Biochemist: The target is a bacterial DUF4440 domain-containing protein: MSPVAYLLPAALLIACLPAQASTPQTNPPQQCQTLTEAESRALFEQWNASLQTGDAAAVAKLYSDDAVLLPTVSKVPRLTPDERIDYFQHFLADRPSGTLDTLHLTPGCNKMTLAGLYTFDFAANGKQVPARYTFTYRWDGQAWLISHHHSSLLPQS

The starting binder is this nanobody: QVQLQESGGGLVQAGGSLRLSCAASGFLDELSIDGWYRQAPGKEREFVAWITYGGLPNYADSVKGRFTISRDNAKNTVYLQMNSLKPEDTAVYYCARFVKEGRKYYAYWGQGTQVTVSS

A model of the two together, with the target as the first chain:
């Protein structure tokens, strides 16, 4: 059961003394949002379902603006929305669908890390590609967004 | 199989509100993802909002803070509350459900409902 989170703007303006200027008010302690295992799997499947649209911009919207994507098949980290859109324009061309093979969760306050193994099926060429993943999700006050995503191939034997 | 039917579209003045409903029949499980898309004349269909079975939402930047997606799983229905509507929100709105069976995803789409926002 997730606690109730209060979304507060980053800038807080309270007038509290006679020499008034806009001053921040001390907000009540933010309650931590948490995720269950079922909710964490559902967030992966939201990302996975976005791949079925063929719309790189839609996939990229699941990442926070400052997210770090370390993709399997590019030497370059993708650190901006446009860089992530560029990556997904290429990745989506082969029509990928992912399946979690294992899942390990590390919860935190307004944060959840998913790590394990997943396998991609590419409908365009029939290939299956097993890989390793880490997703870190963060609560932004309205939605859970990916703040960090690392994907790598399994080593060859 | 999944069938989806949108309702609640119409004509509204800028600044107004509408609530869309997506009545679904058929398969729904904890891994299903529901959403809303829209298509304006001469434009490609664009993502508006998604919601997980348990109610975790996601939004396009253009609607964040103005639109709210929600669901009632007992009624197999998904809603889109649209506030502070702008002429740019004029489009046909489609609901969608993404279902995973085995290793494959299936996408189901409704027929669409027209939303027109007059200036």
């Amino acid at each position: 059961m997730s606690p109730v989170a209060y979304l507060l703007p980053a800038a807080l303006l309270i007038a509290c003394l006679p020499a008034q200027a806009s001053t921040p008010q001390t907000n009540p302690p933010q309650q931590c949002q948490t995720l269950t295992e079922a909710e964490s799997r559902a967030l992966f499947e939201q990302w996975n379902a976005s791949l079925q649209t063929g719309d790189a911009a839609a996939v990229a919207k699941l990442y926070s603006d400052d997210a770090v994507l370390l993709p399997t098949v590019s030497k370059v980290p993708r650190l901006t929305p446009d860089e992530r859109i560029d990556y997904f324009q290429h990745f989506l061309a082969d029509r990928p669908s992912g399946t979690l093979d294992t899942l390990h969760l590390t919860p935190g306050c307004n944060k959840m890390t998913l790590a394990g193994l997943y396998t991609f099926d590419f409908a365009a060429n029939g290939k299956q590609v097993p890989a390793r993943y880490t997703f870190t999700y963060r609560w932004d006050g309205q939605a859970w967004l990916i703040s960090h995503h690392h994907s790598s191939l399994l080593p060859q034997s | 199989q999944v069938q989806l039917q949108e309702s609640g579209g119409g004509l509204v003045q800028a600044g107004g509100s509408l609530r869309l409903s997506c009545a679904a029949s058929g398969f729904l499980d904890e891994l299903s993802i529901d959403g809303w898309y829209r298509q304006a004349p001469g434009k490609e269909r664009e993502f508006v909002a998604w919601i997980t079975y348990g109610g975790l939402p996601n939004y396009a930047d253009s609607v964040k803070g103005r639109f709210t997606i929600s669901r009632d799983n007992a009624k197999n229905t998904v809603y889109l509350q649209m506030n502070s509507l702008k002429p740019e929100d004029t489009a046909v709105y489609y609901c969608a459900r993404f279902v995973k069976e085995g290793r494959k995803y299936y996408a189901y789409w409704g027929q669409g409902t027209q939303v027109t926002v007059s200036s």

Structural biologist: All structures and binding changes here are computed predictions, not measurements.

Biochemist: Numbering each chain sequentially, what does p.Tyr105Arg do in the binder's CDR3?

Structural biologist: The variant is predicted to bind about as well as the starting design, which stays the incumbent. Tyr105 hydrogen-bonds to target Glu45 and lies against Asn48, Ala49 and Gln52. Arginine keeps these neighbours, forms a salt bridge with Glu45 and adds a backbone hydrogen bond to Gln52. The charge pairing may simply offset the loss of the ring.

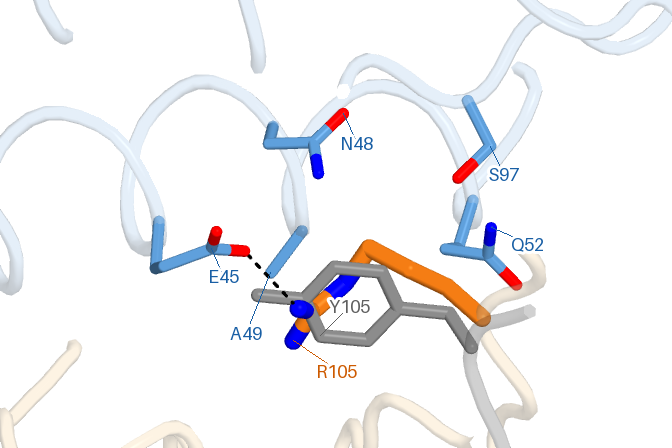
The p.Tyr105Arg swap, with the old side chain gray, the new one orange, and target residues including Glu45 and Gln52 blue. These views use one predicted model apiece and draw its polar contacts as dashes; the description keeps to bonds found in a majority of the models.

Biochemist: What about p.Asn58Ile in CDR2 with p.Arg103Gly in CDR3?

Structural biologist: Predicted binding is essentially unchanged, so neither is kept. Isoleucine gives up Asn58's hydrogen bonds to target Gln46 and the Trp144 backbone, but reaches Leu145. Glycine loses Arg103's salt bridge to target Asp121 while retaining the backbone hydrogen bond to Ser97. Both swaps could be harmless, or their effects could cancel.

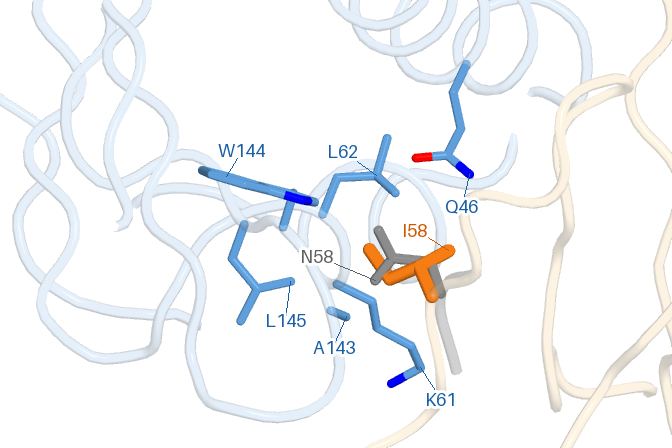
The p.Asn58Ile swap beside target Gln46, Leu62, Trp144 and Leu145.

Biochemist: And p.Glu30Met with p.Ile33Tyr, both in CDR1?

Structural biologist: That pair is predicted to bind far worse. In the incumbent, Glu30 only grazes target Ala42, while Ile33 rests on the target helix at Glu45, Gln46 and Ala49. The variant cannot be placed reliably, so there are no new contacts to show which swap is responsible.

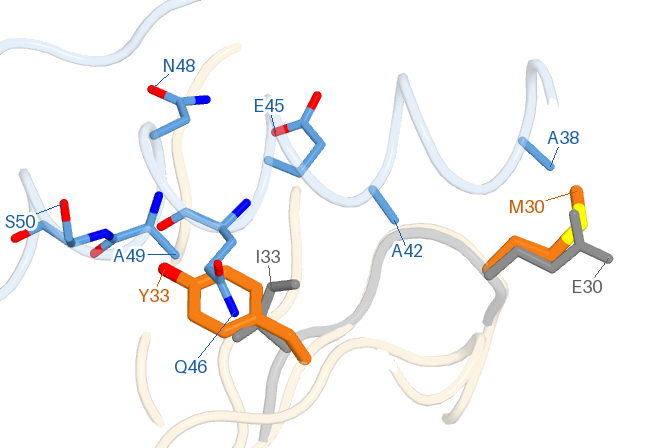
The p.Glu30Met and p.Ile33Tyr swaps overlaid on the incumbent's pose, near target Ala42, Glu45 and Ala49.

Biochemist: How does p.Lys100Tyr fare in CDR3?

Structural biologist: Much worse, by prediction. Lys100 makes a salt bridge with target Glu45 and a hydrogen bond to the Gly98 backbone. With tyrosine, no dependable binding arrangement emerges. A rigid, neutral ring probably cannot stand in for a flexible chain whose charged tip serves both partners.

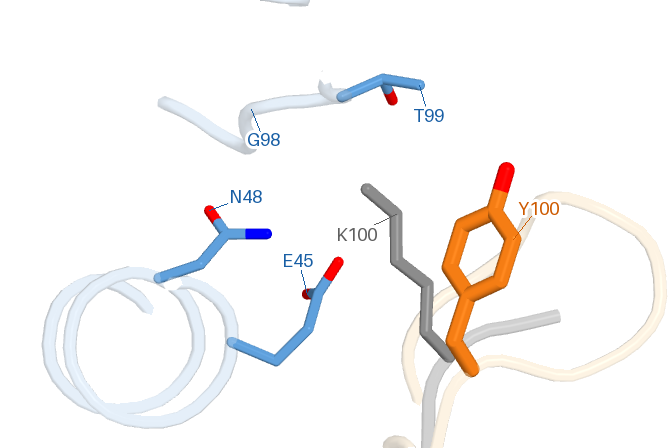
The p.Lys100Tyr swap on the incumbent's pose, with target Glu45 and Gly98.

Biochemist: What happens with p.Phe98Gly and p.Lys100Phe in the same loop?

Structural biologist: This variant is predicted to bind far worse, and its position on the target is uncertain. Glycine removes the ring that covers target Ala49 and Thr53 and may loosen the loop, while phenylalanine removes the charge facing Glu45. Their shares of the loss cannot be separated.

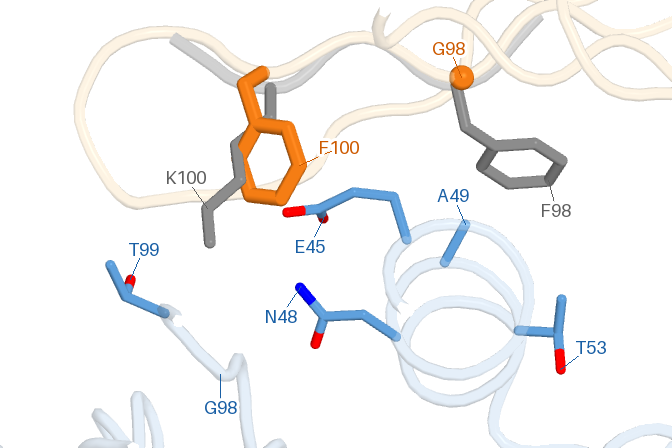
The p.Phe98Gly and p.Lys100Phe swaps on the incumbent's pose, with target Glu45, Ala49 and Thr53.

Biochemist: What does p.Arg103Tyr do?

Structural biologist: It is predicted to bind worse than the incumbent. Arg103 stretches across target strand residues Thr99 and Thr119 to pair with Asp121, whereas tyrosine merely brushes Ser97 and Thr99. The backbone hydrogen bond to Ser97 goes, as does binder Lys100's bond to target Gly98, suggesting that the ring unsettles the neighbouring loop.

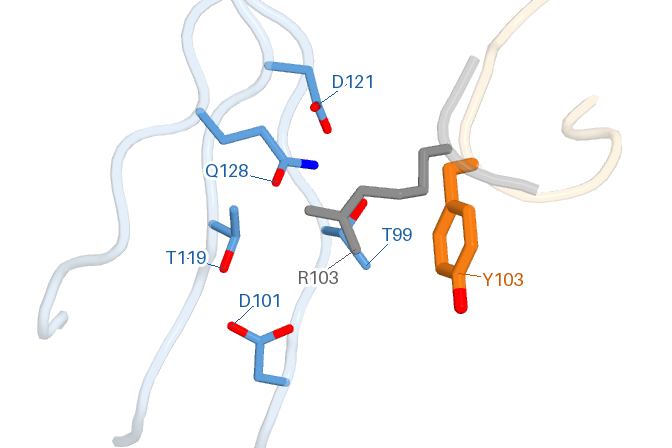
The p.Arg103Tyr swap beside target Thr99, Thr119 and Asp121.

Biochemist: And p.Asn58Phe in CDR2?

Structural biologist: The prediction is for worse binding. Phenylalanine leans on target Lys61 and Leu62 but cannot make asparagine's hydrogen bonds to Gln46 and Trp144. Binder Lys64 also loses touch with target Gln142. The isoleucine variant lacks those bonds without a net penalty, albeit alongside another swap, so the ring's bulk may be the trouble.

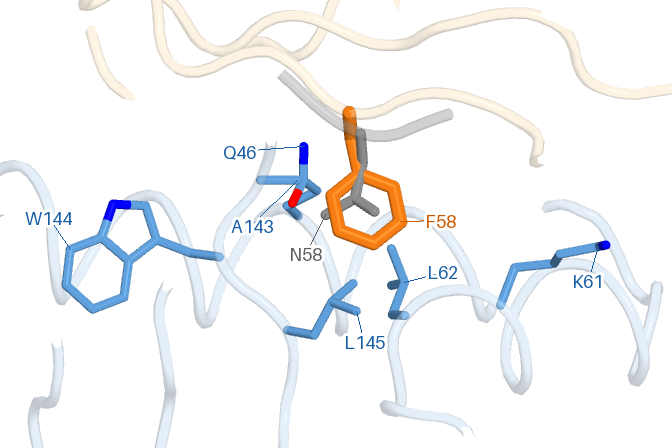
The p.Asn58Phe swap among target Gln46, Lys61, Leu62 and Trp144.

Biochemist: Suppose p.Thr52Tyr in CDR2 accompanies p.Tyr105Arg.

Structural biologist: Then the nanobody is predicted to bind much worse, with no trustworthy placement. The small Thr52 sits against target Ala42, where tyrosine may not fit. Since p.Tyr105Arg alone makes little difference, suspicion falls on p.Thr52Tyr or on the combination.

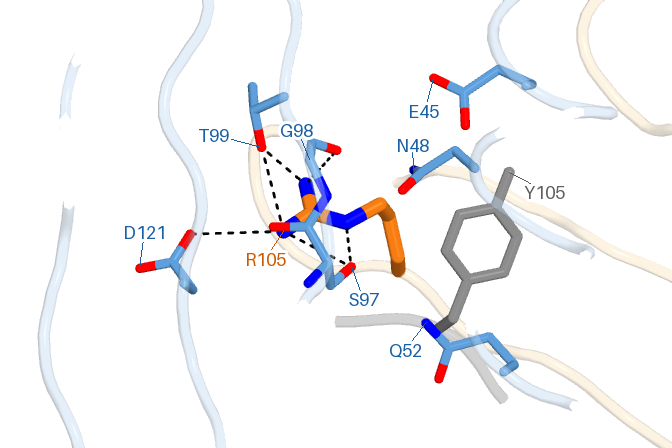
The p.Tyr105Arg swap with target Glu45, Asn48 and Gln52.

Biochemist: What about p.Ile33Lys in CDR1 with p.Pro57Leu in CDR2?

Structural biologist: Predicted binding is far worse. Ile33 offers a nonpolar surface to the target helix around Ala49, and Pro57 skims target Gln142, Ala143 and Trp144. Burying a charge or losing proline's stiffness could each be costly, but the variant's geometry is too uncertain to tell.

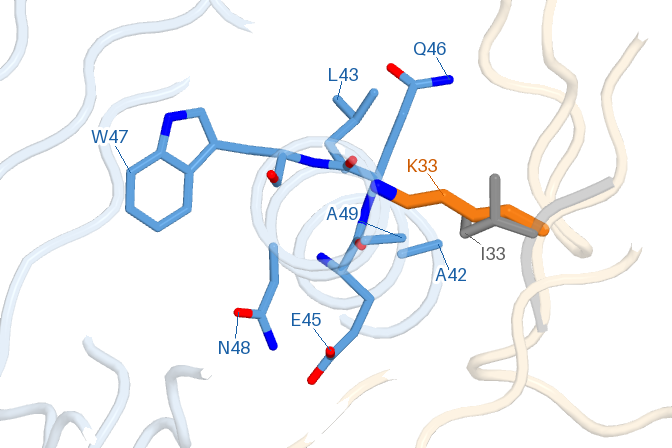
The p.Ile33Lys swap overlaid on the incumbent's pose, near target Glu45, Gln46 and Ala49.

Biochemist: How does p.Tyr105Trp fare?

Structural biologist: It is predicted to bind better and becomes the incumbent. Tryptophan gives up tyrosine's hydrogen bond to target Glu45 but still lies over Glu45, Asn48, Ala49 and Gln52, and its broader ring plausibly covers that helical face more fully. Elsewhere, binder Leu56 reaches target Leu35, and binder Arg103 sits less closely against Asp121 while keeping the salt bridge.

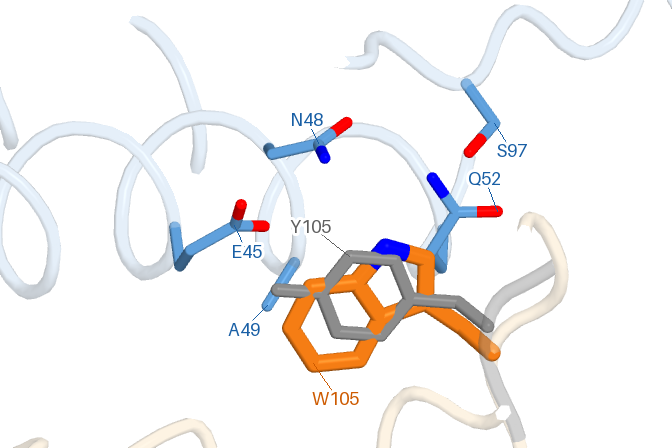
The p.Tyr105Trp swap beside target Glu45, Asn48, Ala49 and Gln52.

Biochemist: With Trp105 in place, what does p.Lys100His do?

Structural biologist: The variant is predicted to bind far worse, and no convincing complex forms. Histidine is shorter than lysine and mostly uncharged at neutral pH, so it probably cannot maintain the links to target Glu45 and the Gly98 backbone.

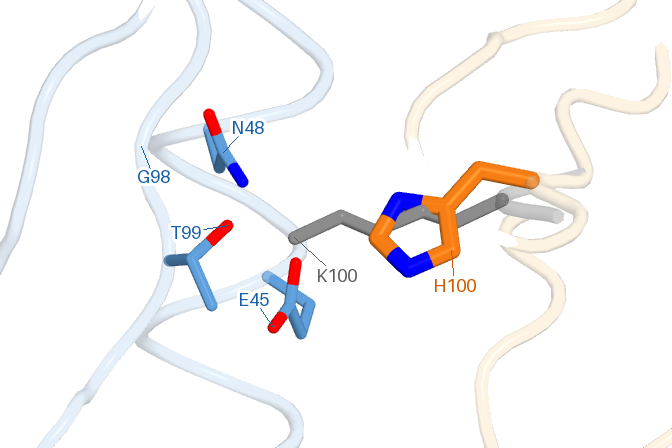
The p.Lys100His swap on the incumbent's pose, with target Glu45 and Gly98.

Biochemist: And p.Arg103Pro?

Structural biologist: Much worse binding is predicted, with no settled placement. The incumbent's Arg103 pairs with target Asp121 and uses its backbone to hydrogen-bond to Ser97. Proline has neither a charge nor a backbone amide hydrogen, and its ring may force the loop into a different shape.

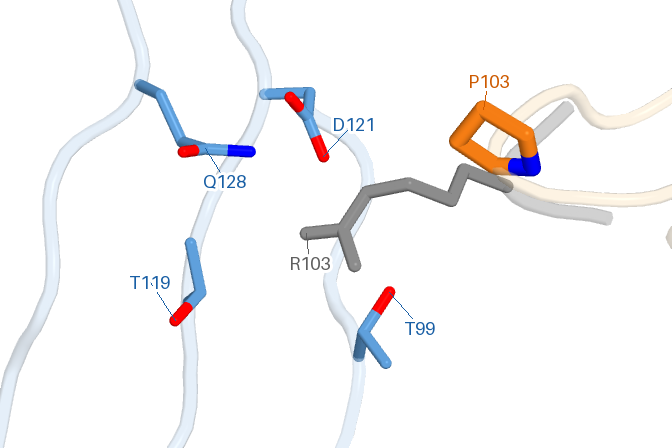
The p.Arg103Pro swap with target Thr99, Thr119 and Asp121.

Biochemist: What about p.Arg103His?

Structural biologist: This too is predicted to bind far worse, leaving its contacts unclear. Histidine lacks arginine's reach and dependable charge for target Asp121. Yet the glycine-containing pair holds level without that salt bridge, so a poor fit of rings here may also matter.

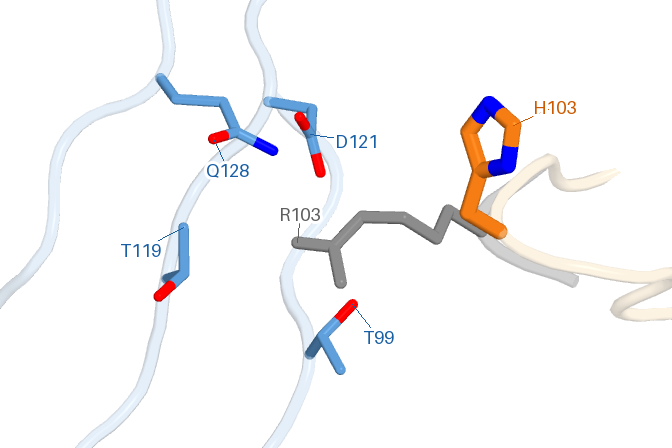
The p.Arg103His swap with target Thr99, Asp121 and Gln128.

Biochemist: What happens with p.Leu31Met and p.Ile33Tyr in CDR1?

Structural biologist: The variant is predicted to bind better, and both swaps join Trp105 in the incumbent. Met31 settles against target Glu45, which leucine hardly reaches. Tyr33 keeps isoleucine's contacts with Glu45, Gln46 and Ala49 and extends to Ala42. Binder Trp50 trades target Ala58 and Leu62 for Thr53, binder Phe98 gains Gln52, and binder Leu56 lets go of Leu35.

Fuller coverage of the helix may explain the gain, but neither swap can be credited alone. Tyr33 also appears in the poorly faring variant with Met30 and Tyr105, so its company seems to matter.

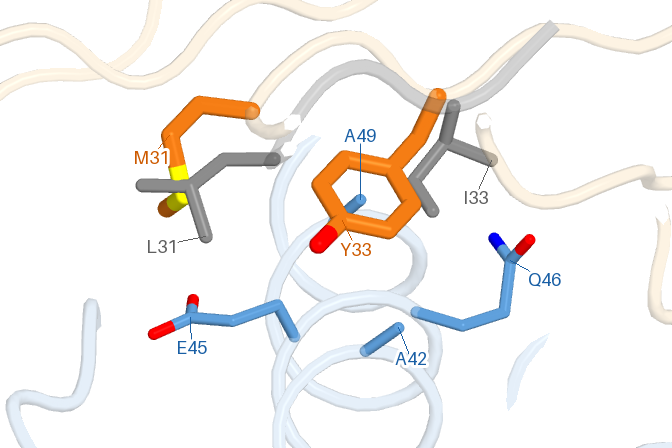
The p.Leu31Met and p.Ile33Tyr swaps beside target Ala42, Glu45, Gln46 and Ala49.

Biochemist: How does p.Trp105Ile compare?

Structural biologist: It is predicted to bind far worse. In this incumbent, Trp105 covers target Asn48, Ala49 and Gln52 and hydrogen-bonds to Ser97. Isoleucine yields no reliable arrangement. Its short, branched side chain has less reach and cannot hydrogen-bond, suggesting that hydrophobicity alone is not enough.

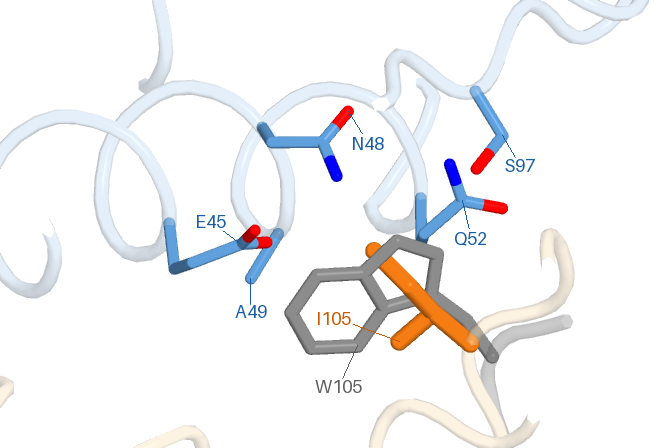
The p.Trp105Ile swap with target Asn48, Ala49, Gln52 and Ser97.

Biochemist: And p.Ile51Gln with p.Pro57Gln in CDR2?

Structural biologist: Together they make predicted binding much worse and leave the docking uncertain. Contacts hardly explain it, since Ile51 only brushes target Gln46, and Pro57 only skims Gln142 and Ala143. The original residues may instead support the loop's shape.

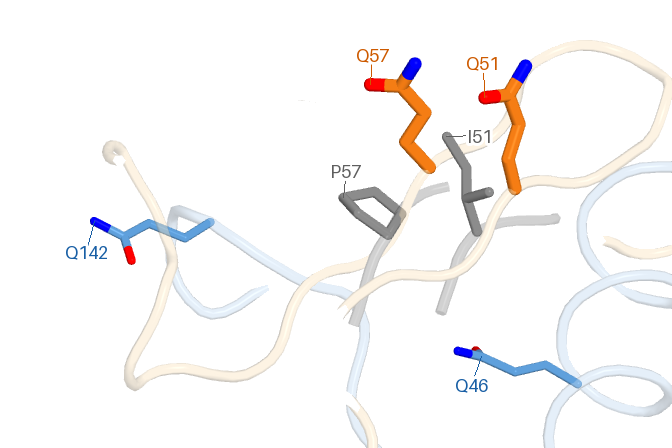
The p.Ile51Gln and p.Pro57Gln swaps with target Gln46 and Gln142.

Biochemist: What does p.Lys100Asn do?

Structural biologist: The nanobody is predicted to bind far worse and has no clear position on the target. Asparagine can hydrogen-bond, but it is neutral and probably too short to link target Glu45 and Gly98 as lysine does. Every replacement here sacrifices both the charge and the long, flexible chain.

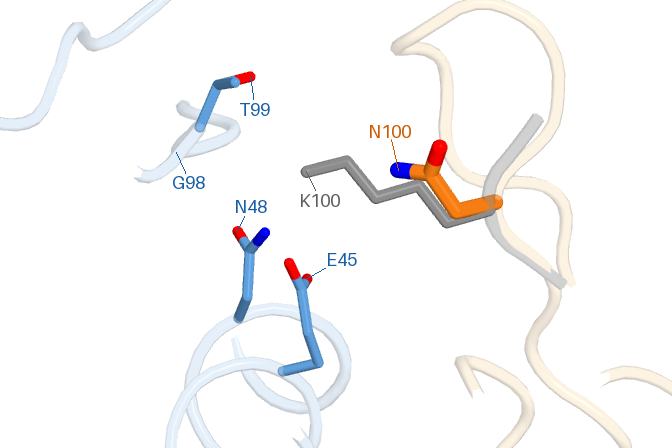
The p.Lys100Asn swap on the incumbent's pose, with target Glu45 and Gly98.

Biochemist: Which design comes out best overall?

Structural biologist: The one carrying p.Leu31Met, p.Ile33Tyr and p.Tyr105Trp. It is predicted to bind far better than the start, though confidence in its interface is only moderate. Its sequence is: QVQLQESGGGLVQAGGSLRLSCAASGFLDEMSYDGWYRQAPGKEREFVAWITYGGLPNYADSVKGRFTISRDNAKNTVYLQMNSLKPEDTAVYYCARFVKEGRKWYAYWGQGTQVTVSS

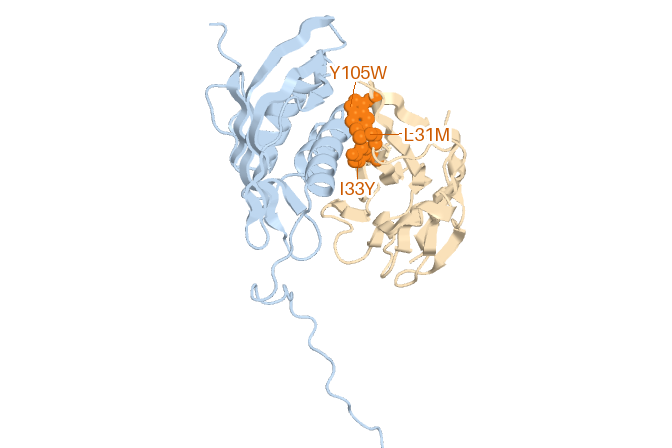
The whole final complex, with the target pale blue, the binder pale orange and the changed side chains as orange spheres.

Biochemist: So what does this target want from a binder?

Structural biologist: The predictions favor broad coverage of the target helix from Ala42 to Thr53. On the binder, that means tryptophan at 105 and methionine at 31 together with tyrosine at 33, alongside the aromatic Trp50 and Phe98. They also favor long, positive side chains in CDR3: above all Lys100, facing target Glu45 and Gly98, and less strictly Arg103, facing Asp121.

Around these, binder Thr52, Leu56 and Asn58 make close contacts, and 52 and 58 seem best kept modest in size. In the framework, Phe47 meets target Ala58 and Lys61, while binder Asp61 and Lys64 pair with target Lys61 and Asp140, respectively. No variant tests those framework residues, Trp50 or Leu56.

The predictions argue against replacing binder Lys100, putting rings at 103 or phenylalanine at 58, or shrinking 105 to isoleucine. Swaps at binder Glu30, Ile51, Thr52, Pro57 and Phe98, and lysine at 33, also look risky, although that evidence comes only from paired changes.